The binder covers a patch of helices and loops, plus a little strand, on the alpha chain of a bacterial tryptophan synthase. Prolines and aliphatic side chains lie here among polar and charged ones. The binder is a nanobody of 117 residues, numbered sequentially like the target, without an antibody numbering scheme. All structures and outcomes below come from prediction, and none has been measured.

Target sequence: MTDQNNSQHATRNTQHPTPNSPHSKKLNIYFTAGIPKLEDTPEIMKLIQHSGAQIMEIGMPYSDPVADGPVIQKAHEIALKNGMTIARLFSQLKSVKDEIKIPIVLMGYINPILSFGFEEFCKECKDSGVSGLIIPDLPPIEFEKNYGKILGKFGLNFIFLVTPETPDERIKYLDSLSSGFLYAVSSSSTTGNNAKEINNEEYLQRLADLNLKNPVMVGFGIKNKSDFEKVTEKAAGGIIGTAFVNILLENKDWATKGESFIRSIIN

Starting nanobody: QVQLQESGGGLVQPGGSLRLSCAASGSISSSDTVGWYRQAPGKQREPVAISFGGGFTAYAEPVKGRFTISRDNAQNKVYLQMNSLKPEDTAVYYCWLLSVRRQLESWGQGTQVTVSS

A model of the two together, with the target as the first chain:
């Protein structure tokens, strides 16, 4: 986040209603870079912003994306076949840097990032307008001892994931290392059982009761507006990946369908 | 909750070799990150060798070329082959596992390695 002070420009004294509350629920849209076609990533970014999402999360494709469910794993496979690389993604991000105003979070796995050069990668993130990183396989102890300082040098947030199986003490530890938000995921990507929805509600209440430092963003169980509203009763926002990635993978009028989908969540 | 139990530590002369073994109480997935950390007296616990999912490994600089991490996921075991041991390698060695999918971390109880004449 920038350290720019928030210079309040007094709103013109108009007859318009007071703007929506500053505590509005955040919608974060995830997609994997390089799908459906390699060149589509910048247009998808503009679409996400235009459609009203408040955050975008861009997956850097990898051959073994173990933290992702099967739909997103397929997206990684296709993106790699299309030729997406971290270097190409940075080129694309720079090409739209002045147009994208919502925060960009990159999600990726540690091996390709280390191969790129961790400090060089962070510098390119800053130069490309990236606000934060999610690296699910970066050990938290290594972040605490080393990588966190490098990220801080470039002003990058780092987001850790928690699951229902994560004990409270570990959730608090991960929260203490996190910045931006804490990412709440399910331990299983196979959903659709009402019993699982009840267990997820207990999980979200548990997170709310911990009084964590970071806002919690929920990355599961959101297919429509009703789901989003339910999740955001106890959390700061929601992250939708699978449903949006499916629209891209169908590759049949994804711009119109993608915009309609996002607007149906927030309107 | 995976429990980890180390074995194979002991006393060895400089230049000698040891092989540490770590038995996991549950399955080690190919997607899990596993590793070895060590803690010398009066020092902070430090990484020694980490095996990420997909076969990528990373080694601490002082042990590169002398230590080799390996894993046998079918037997739920992790190994550390330690060659050309030095007195500076004296430490308690801890097996460590990160379940990336579950965001859970497990530590073994540690095994003492002492390199001394």
């Amino acid at each position: 986040m920038t350290d720019q002070n928030n210079s309040q420009h007094a709103t013109r004294n108009t007859q318009h209603p007071t703007p929506n509350s500053p505590h509005s629920k955040k919608l974060n849209i995830y997609f994997t870079a390089g799908i459906p076609k390699l060149e589509d990533t910048p247009e998808i970014m503009k679409l996400i912003q235009h459609s009203g999402a408040q955050i975008m999360e861009i997956g850097m494709p990898y051959s073994d994306p173990v933290a992702d469910g099967p739909v997103i794993q397929k997206a990684h496979e296709i993106a790699l076949k299309n030729g997406m690389t971290i270097a190409r993604l940075f080129s694309q991000l720079k090409s739209v840097k002045d147009e994208i105003k919502i925060p960009i979070v990159l999600m990726g796995y540690i091996n390709p990032i280390l191969s790129f050069g961790f400090e060089e990668f962070c510098k390119e993130c800053k130069d490309s307008g990236v606000s934060g990183l999610i690296i699910p396989d970066l050990p938290p102890i290594e972040f605490e001892k080393n990588y966190g300082k490098i990220l801080g040098k470039f002003g990058l947030n780092f987001i850790f994931l928690v699951t229902p199986e994560t004990p409270d003490e570990r959730i608090k530890y991960l929260d203490s290392l996190s910045s931006g938000f804490l990412y709440a995921v399910s331990s299983s990507s196979t959903t659709g059982n009402n019993a699982k929805e009840i267990n997820n509600e207990e999980y979200l209440q548990r997170l709310a009761d911990l009084n964590l430092k970071n806002p919690v963003m929920v990355g599961f169980g959101i297919k429509n507006k009703s789901d989003f509203e339910k999740v955001t009763e106890k959390a700061a926002g929601g992250i939708i990946g699978t449903a949006f990635v499916n629209i891209l993978l169908e590759n049949k009028d994804w711009a119109t369908k993608g915009e309609s989908f996002i607007r149906s969540i927030i309107n | 909750q995976v429990q980890l139990q180390e074995s194979g530590g002991g006393l060895v002369q400089p230049g000698g070799s040891l092989r540490l073994s770590c038995a996991a109480s549950g399955s080690i997935s190919s997607s899990d990150t596993v590793g070895w950390y060590r803690q010398a007296p009066g020092k902070q616990r430090e990484p020694v060798a980490i095996s990420f999912g997909g076969g990528f490994t990373a080694y601490a600089e002082p042990v590169k070329g002398r230590f080799t991490i390996s894993r046998d996921n079918a037997q739920n075991k992790v190994y550390l082959q330690m060659n050309s041991l030095k007195p500076e390698d004296t430490a308690v060695y801890y097996c460590w596992l990160l379940s990336v999918r579950r965001q859970l971390e497990s530590w073994g109880q540690g095994t003492q390695v002492t390199v001394s004449s």

Each mutant is built on the incumbent, the best design so far, and compared with it. Every swap is in the binder.

## Mutant 1: F52Y and R101L

In CDR2, Phe52 rests against the target's Ile110. In CDR3, Arg101 hydrogen-bonds to the backbone of target Val66. With F52Y and R101L together, the modelled interaction gets stronger, and this mutant becomes the incumbent.

Tyr52 keeps Ile110 and also reaches the target's Asp137 and Pro139, while Leu101 trades the hydrogen bond for nonpolar contact with target Ala67. Wider ring contact and better hydrophobic packing are both plausible reasons, but neither swap can be credited alone.

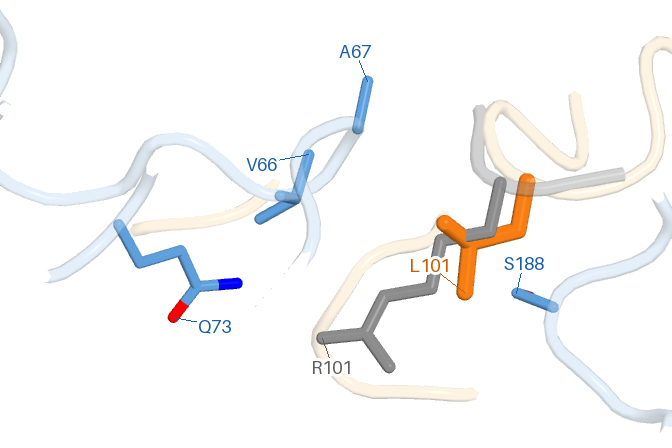
R101L near target Val66 and Ala67, with the old side chain gray, the new one orange and target residues blue. In every panel, a dashed line is a polar contact in that particular model; some don't hold up in repeat predictions, and the text doesn't count them.

## Mutant 2: Y52H and L101D

The same positions change again: Tyr52, which lies against the target's Ile110, Asp137 and Pro139, and Leu101, which touches its Ala67. The modelled interaction gets weaker.

The binder shifts, placing His52 against target Asp64 and Val66, while the backbone of Asp101 hydrogen-bonds to target Thr163. Binder Arg45 gains a salt bridge to target Glu142, but Tyr37 loses its hydrogen bond there. More polar residues probably suit the original nonpolar contacts poorly, though either swap could be responsible.

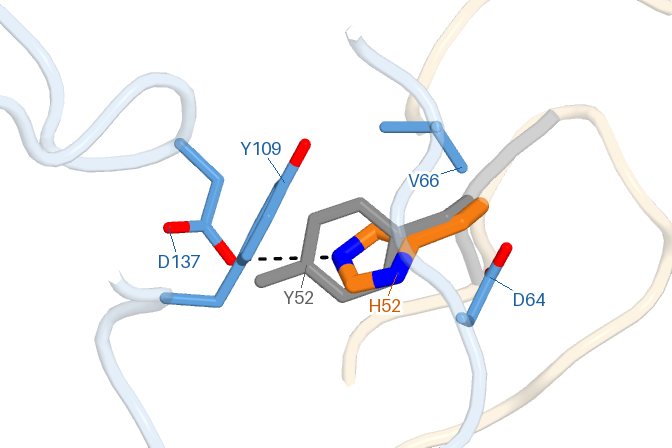
Y52H with target Asp64, Val66 and Asp137, the old binder laid onto the new pose.

## Mutant 3: Q103N

Gln103 of CDR3 fits against the target's Leu161 and Thr163, with a backbone hydrogen bond to its Arg170. Shortening it to asparagine makes the modelled interaction much weaker.

No reliable binding arrangement emerges. Asparagine keeps the amide but lacks one methylene, which suggests that reach matters here.

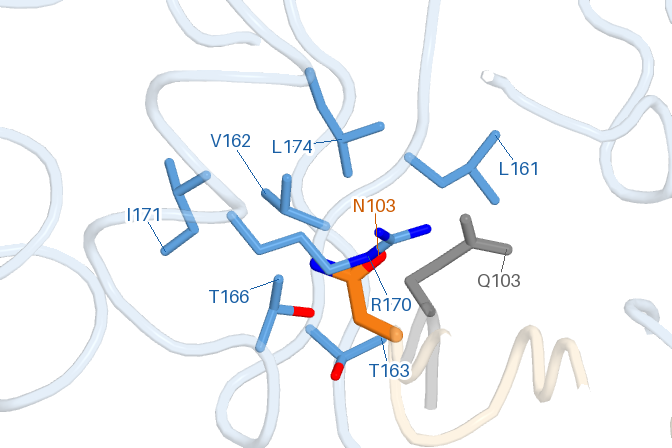
Q103N laid onto the earlier pose, with target Leu161, Thr163 and Arg170.

## Mutant 4: L104P

Next along CDR3, Leu104 contacts target Glu165 and Pro167. With proline in its place, the modelled interaction weakens sharply.

The prediction cannot place the binder with confidence. Proline restricts the backbone and removes its NH, so it may distort a stretch that hydrogen-bonds to the target through its main chain.

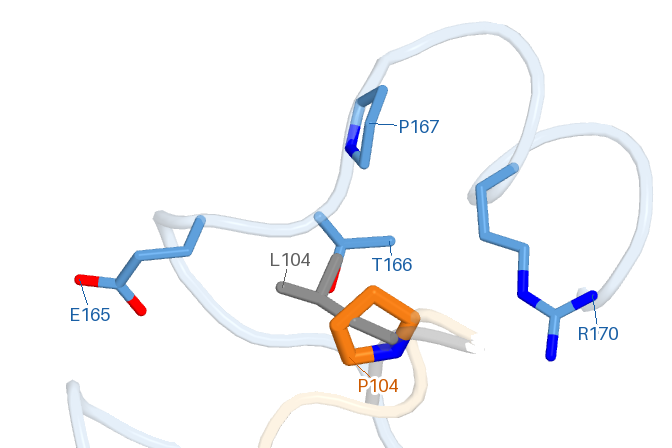
L104P beside target Glu165, Thr166 and Pro167.

## Mutant 5: G54D

Gly54 in CDR2 only grazes the target's Asp64. Swapping in aspartate leaves the modelled interaction weaker.

Yet Asp54 packs against and hydrogen-bonds to target Tyr62 and Asn111. A negative charge near Asp64, or the loss of glycine's flexibility, may cost more than these contacts return.

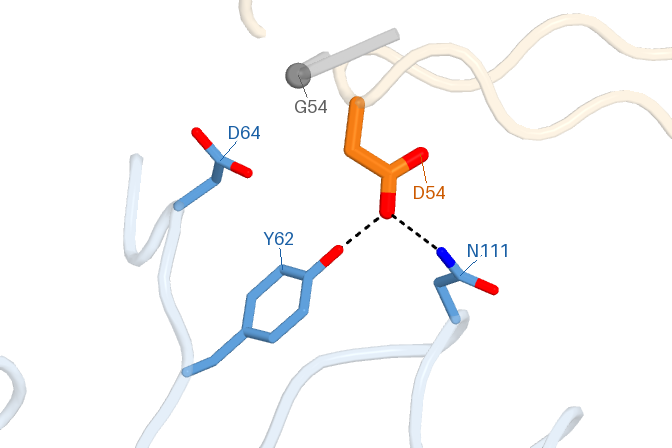
G54D among target Tyr62, Asp64 and Asn111.

## Mutant 6: R102T

Arg102 in CDR3 lies against target Glu165 and forms a salt bridge with it, while its backbone hydrogen-bonds to target Thr163 and Thr166. Threonine here gives a weaker modelled interaction.

Thr102 retains the Glu165 packing and the Thr166 bond. The salt bridge and the Thr163 bond disappear, and binder Gln103 also loses touch with Thr163. A short, branched side chain may seat this loop less well.

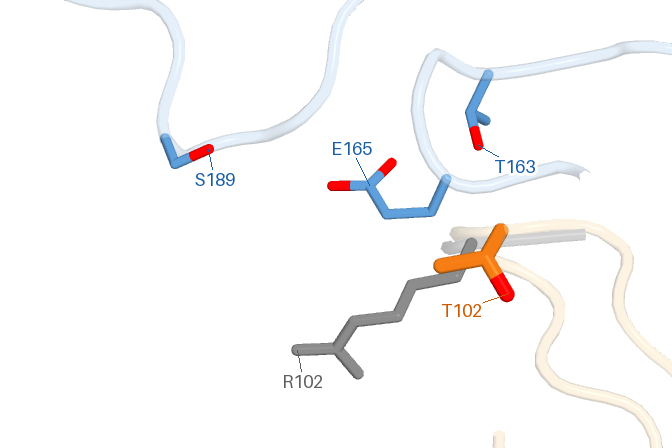
R102T near target Thr163 and Glu165.

## Mutant 7: G54D and L104R

This mutant changes Gly54, at the edge of target Asp64, and Leu104, which meets target Glu165 and Pro167. The modelled interaction becomes far weaker.

There is no dependable complex to inspect. G54D is already unfavorable alone, and the further drop could reflect Arg104 or the combination.

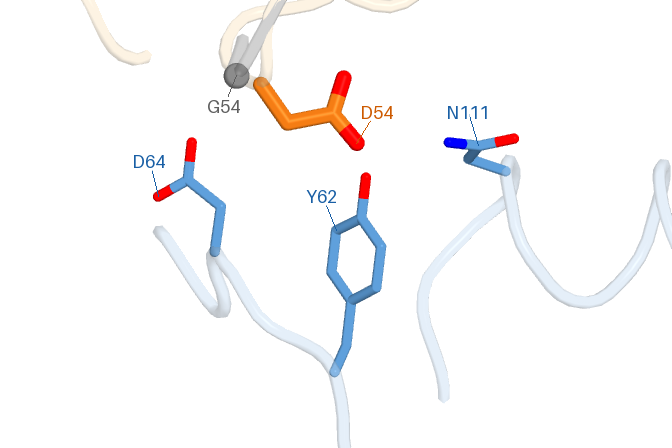
G54D laid onto the earlier pose, with target Tyr62, Asp64 and Asn111.

## Mutant 8: V100I and R102S

Val100 in CDR3 sits on the target's Pro136 and Asp137, and Arg102 engages its Thr163, Glu165 and Thr166. After both swaps, the modelled interaction is weaker.

Ile100 touches only Asp137, and Ser102 keeps only the backbone bond to Thr166. Binder Gln103 again loses Thr163. The resemblance to R102T points toward the short residue at 102, but Ile100 may contribute.

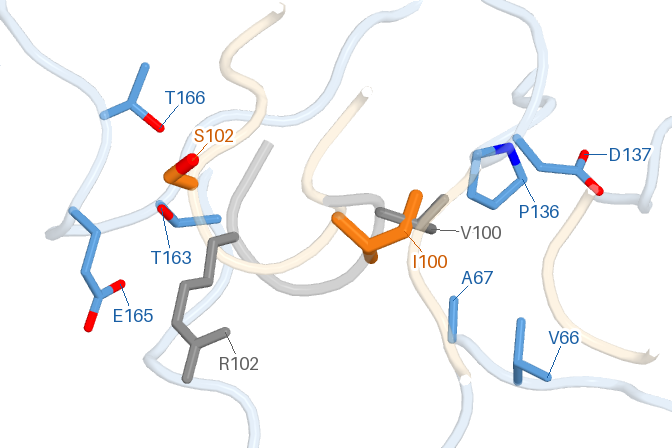
R102S and V100I with target Pro136, Asp137, Thr163, Glu165 and Thr166.

## Mutant 9: R102Q

Glutamine now replaces Arg102, the partner of target Thr163, Glu165 and Thr166. The modelled interaction is essentially unchanged, and the incumbent stays.

Gln102 has no salt bridge, but preserves the Glu165 packing and the backbone bonds to Thr163 and Thr166. The charge therefore looks dispensable. What arginine and glutamine share, and threonine and serine lack, is a long, flexible side chain.

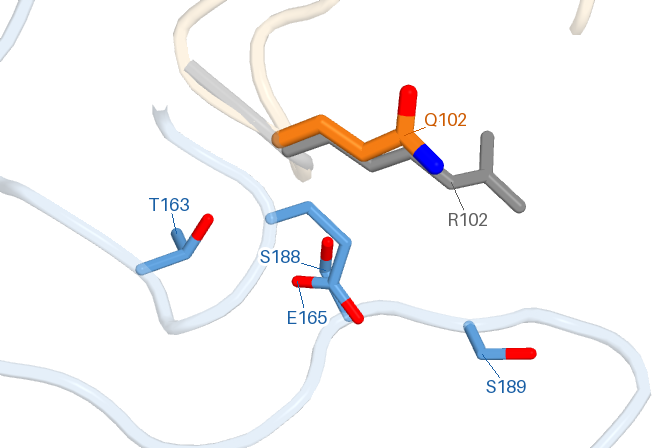
R102Q beside target Thr163 and Glu165.

## Mutant 10: Q103F

Gln103, set against target Leu161 and Thr163 and bonded through its backbone to Arg170, becomes phenylalanine. The modelled interaction gets much weaker.

The binder's placement becomes uncertain. Since both a shorter amide and a bulky ring fare badly, the site probably needs glutamine's combination of length, slimness and polarity.

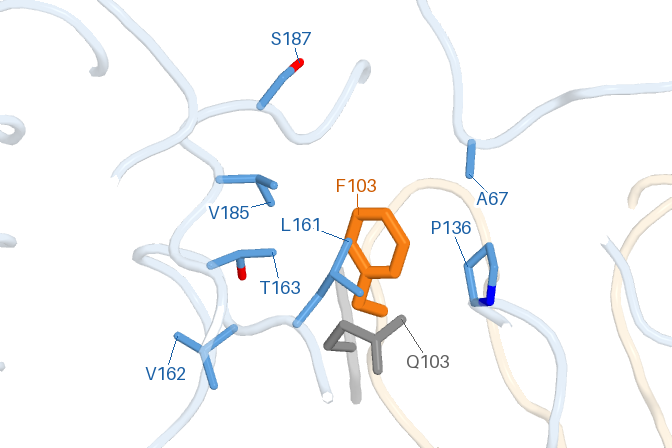
Q103F among target Pro136, Leu161 and Thr163.

## Mutant 11: T33V

Thr33 in CDR1 makes only glancing contact with target Asp137. Valine, similar in shape but without the hydroxyl, makes the modelled interaction stronger. T33V joins the incumbent.

Val33 is just as marginal a contact. Elsewhere, binder Ile50 meets target Glu142, and Gln103 hydrogen-bonds to the backbone of target Pro136. Each also appears in a weaker mutant, so the contacts do not readily explain the gain.

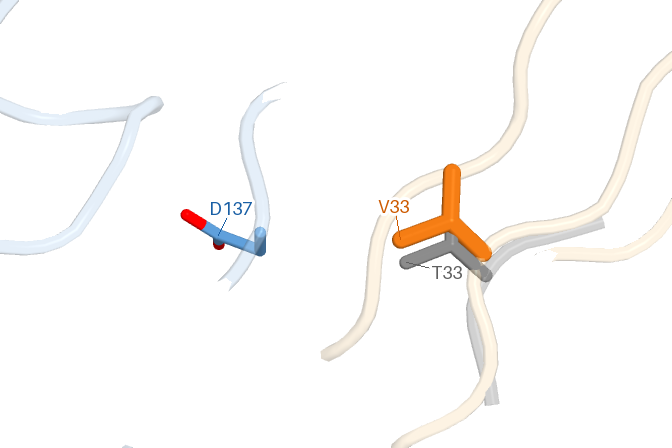
T33V near target Asp137.

## Mutant 12: L98P

Leu98 in CDR3 leans on target Pro139. When it becomes proline, the modelled interaction weakens greatly.

Pro98 still touches Pro139, but other contacts rearrange. Binder Tyr52 leaves Pro139 and gains target Leu114, Phe56 loses target Asn111, and Pro47 loses target Glu142. Proline may strain the base of CDR3.

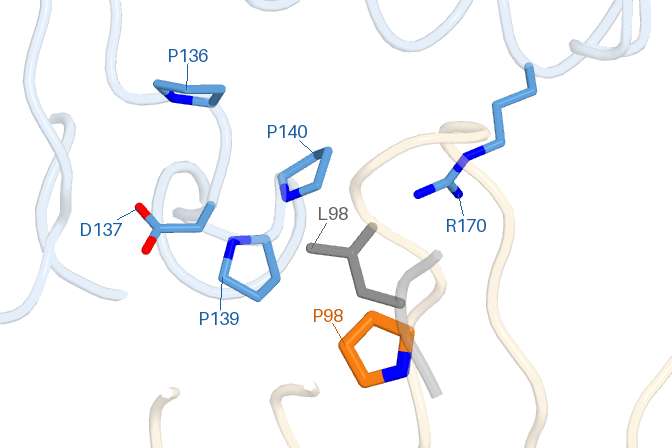
L98P with target Asp137, Pro139 and Pro140.

## Mutant 13: L98Y and L104R

In the incumbent, Leu98 touches target Pro139, and Leu104 now touches target Thr166 and Pro167. With tyrosine and arginine at these positions, the modelled interaction holds about level. Neither swap is kept.

Tyr98 covers Pro139 and Pro140, while Arg104 retains Pro167. The surrounding contacts rearrange just as with L98P, so that mutant's loss more likely stems from proline itself. Arg104 is tolerated in this setting, although the swaps could be offsetting each other.

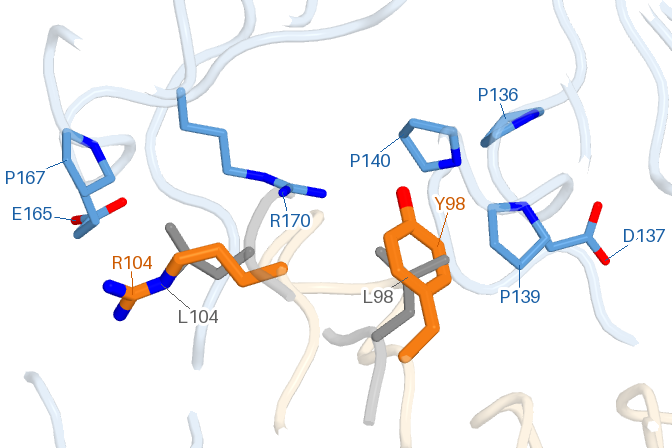
L98Y and L104R with target Pro139, Pro140, Glu165 and Pro167.

## Mutant 14: A58V

Ala58 in CDR2 has no consistent contact with the target. Enlarging it to valine strengthens the modelled interaction, and A58V is carried forward.

Val58 just brushes target Leu114, and binder Trp96 gains contact with target Ile141. A little more nonpolar bulk may help the binder settle, though such light contact is only a partial explanation.

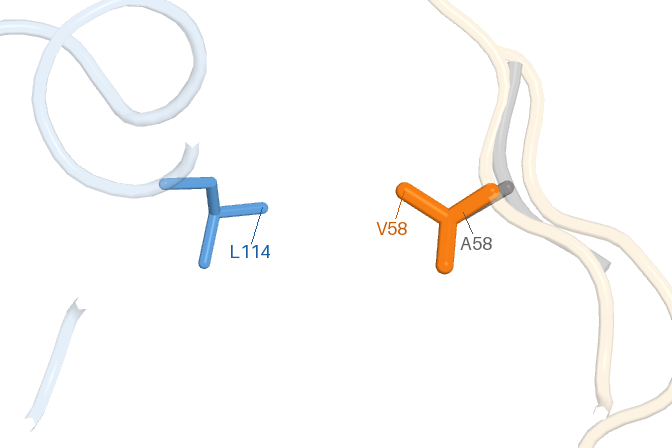
A58V near target Leu114.

## Mutant 15: Y52L

Tyr52 now spans the target's Ile110 and Pro139. Replacing it with leucine makes the modelled interaction far weaker.

Leu52 keeps Ile110 and picks up target Asn111, but misses Pro139, and binder Trp96 loses target Ile141. Hydrophobicity alone seems insufficient. A broad ring probably suits this surface, since aromatic faces pack well against proline.

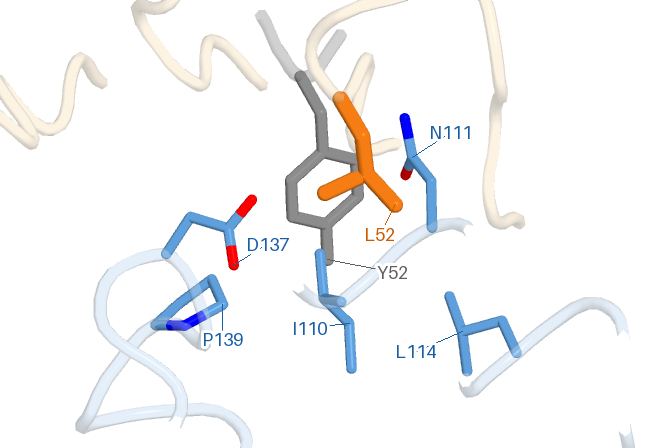
Y52L among target Ile110, Asn111 and Pro139.

## Mutant 16: F56Y

Phe56 in CDR2 lies across target Asn111 and Leu114. Adding a hydroxyl makes no appreciable difference to the modelled interaction, so Phe56 stays.

Tyr56 touches the same residues and gains no hydrogen bond of its own. The shared ring appears to do the work.

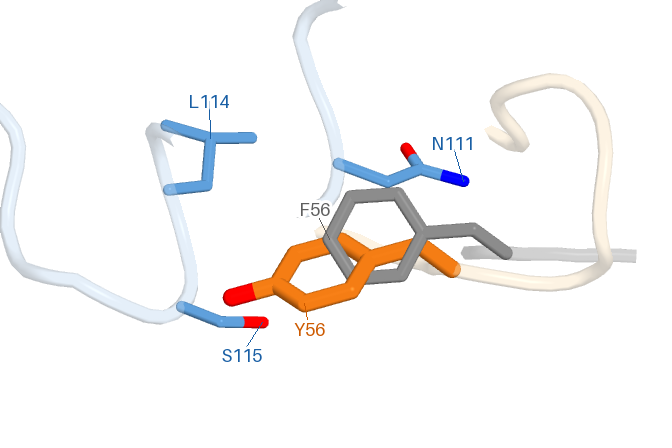
F56Y with target Asn111, Leu114 and Ser115.

## The resulting design

The best design is mutant 14, carrying T33V, F52Y, A58V and R101L. Its modelled interaction is much stronger than that of the starting nanobody, and its interface is predicted with confidence.

Final nanobody: QVQLQESGGGLVQPGGSLRLSCAASGSISSSDVVGWYRQAPGKQREPVAISYGGGFTVYAEPVKGRFTISRDNAQNKVYLQMNSLKPEDTAVYYCWLLSVLRQLESWGQGTQVTVSS

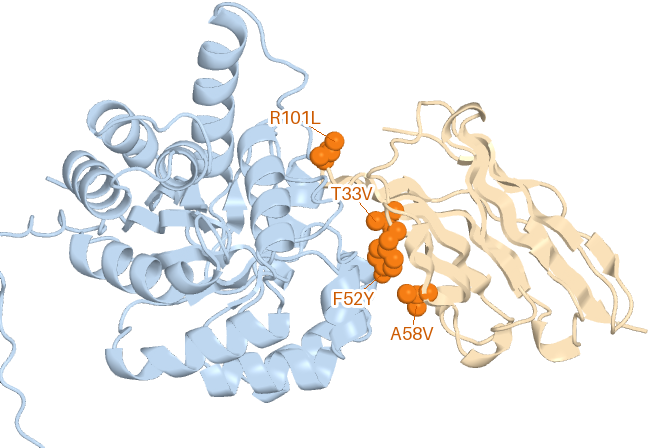
The whole final complex, with the target pale blue, the binder pale orange and side chains that differ from the start as orange spheres.

The predictions favor a CDR3 that lies closely along the target from Thr163 to Arg170. Binder position 102 needs a long side chain, charged or neutral, and 103 is best left as glutamine, reaching target Pro136, Leu161 and Thr163. Binder Glu105 pairs with target Arg170, and Tyr37, Trp96 and Trp107 gather around target Ile141, but these positions are untested.

In CDR2, the predictions favor tyrosine at 52 over target Ile110 and Pro139, and phenylalanine or tyrosine at 56 over Asn111 and Leu114. Valine is preferred at the peripheral positions 33 and 58. Leucine at 101 is supported only in combination with Tyr52.

The swaps they disfavor are proline at 98 or 104, short residues at 102, asparagine or phenylalanine at 103, leucine at 52, aspartate at 54, and His52 paired with Asp101. On this surface, well-fitted side chains and an undisturbed CDR3 backbone appear to count for more than added charge.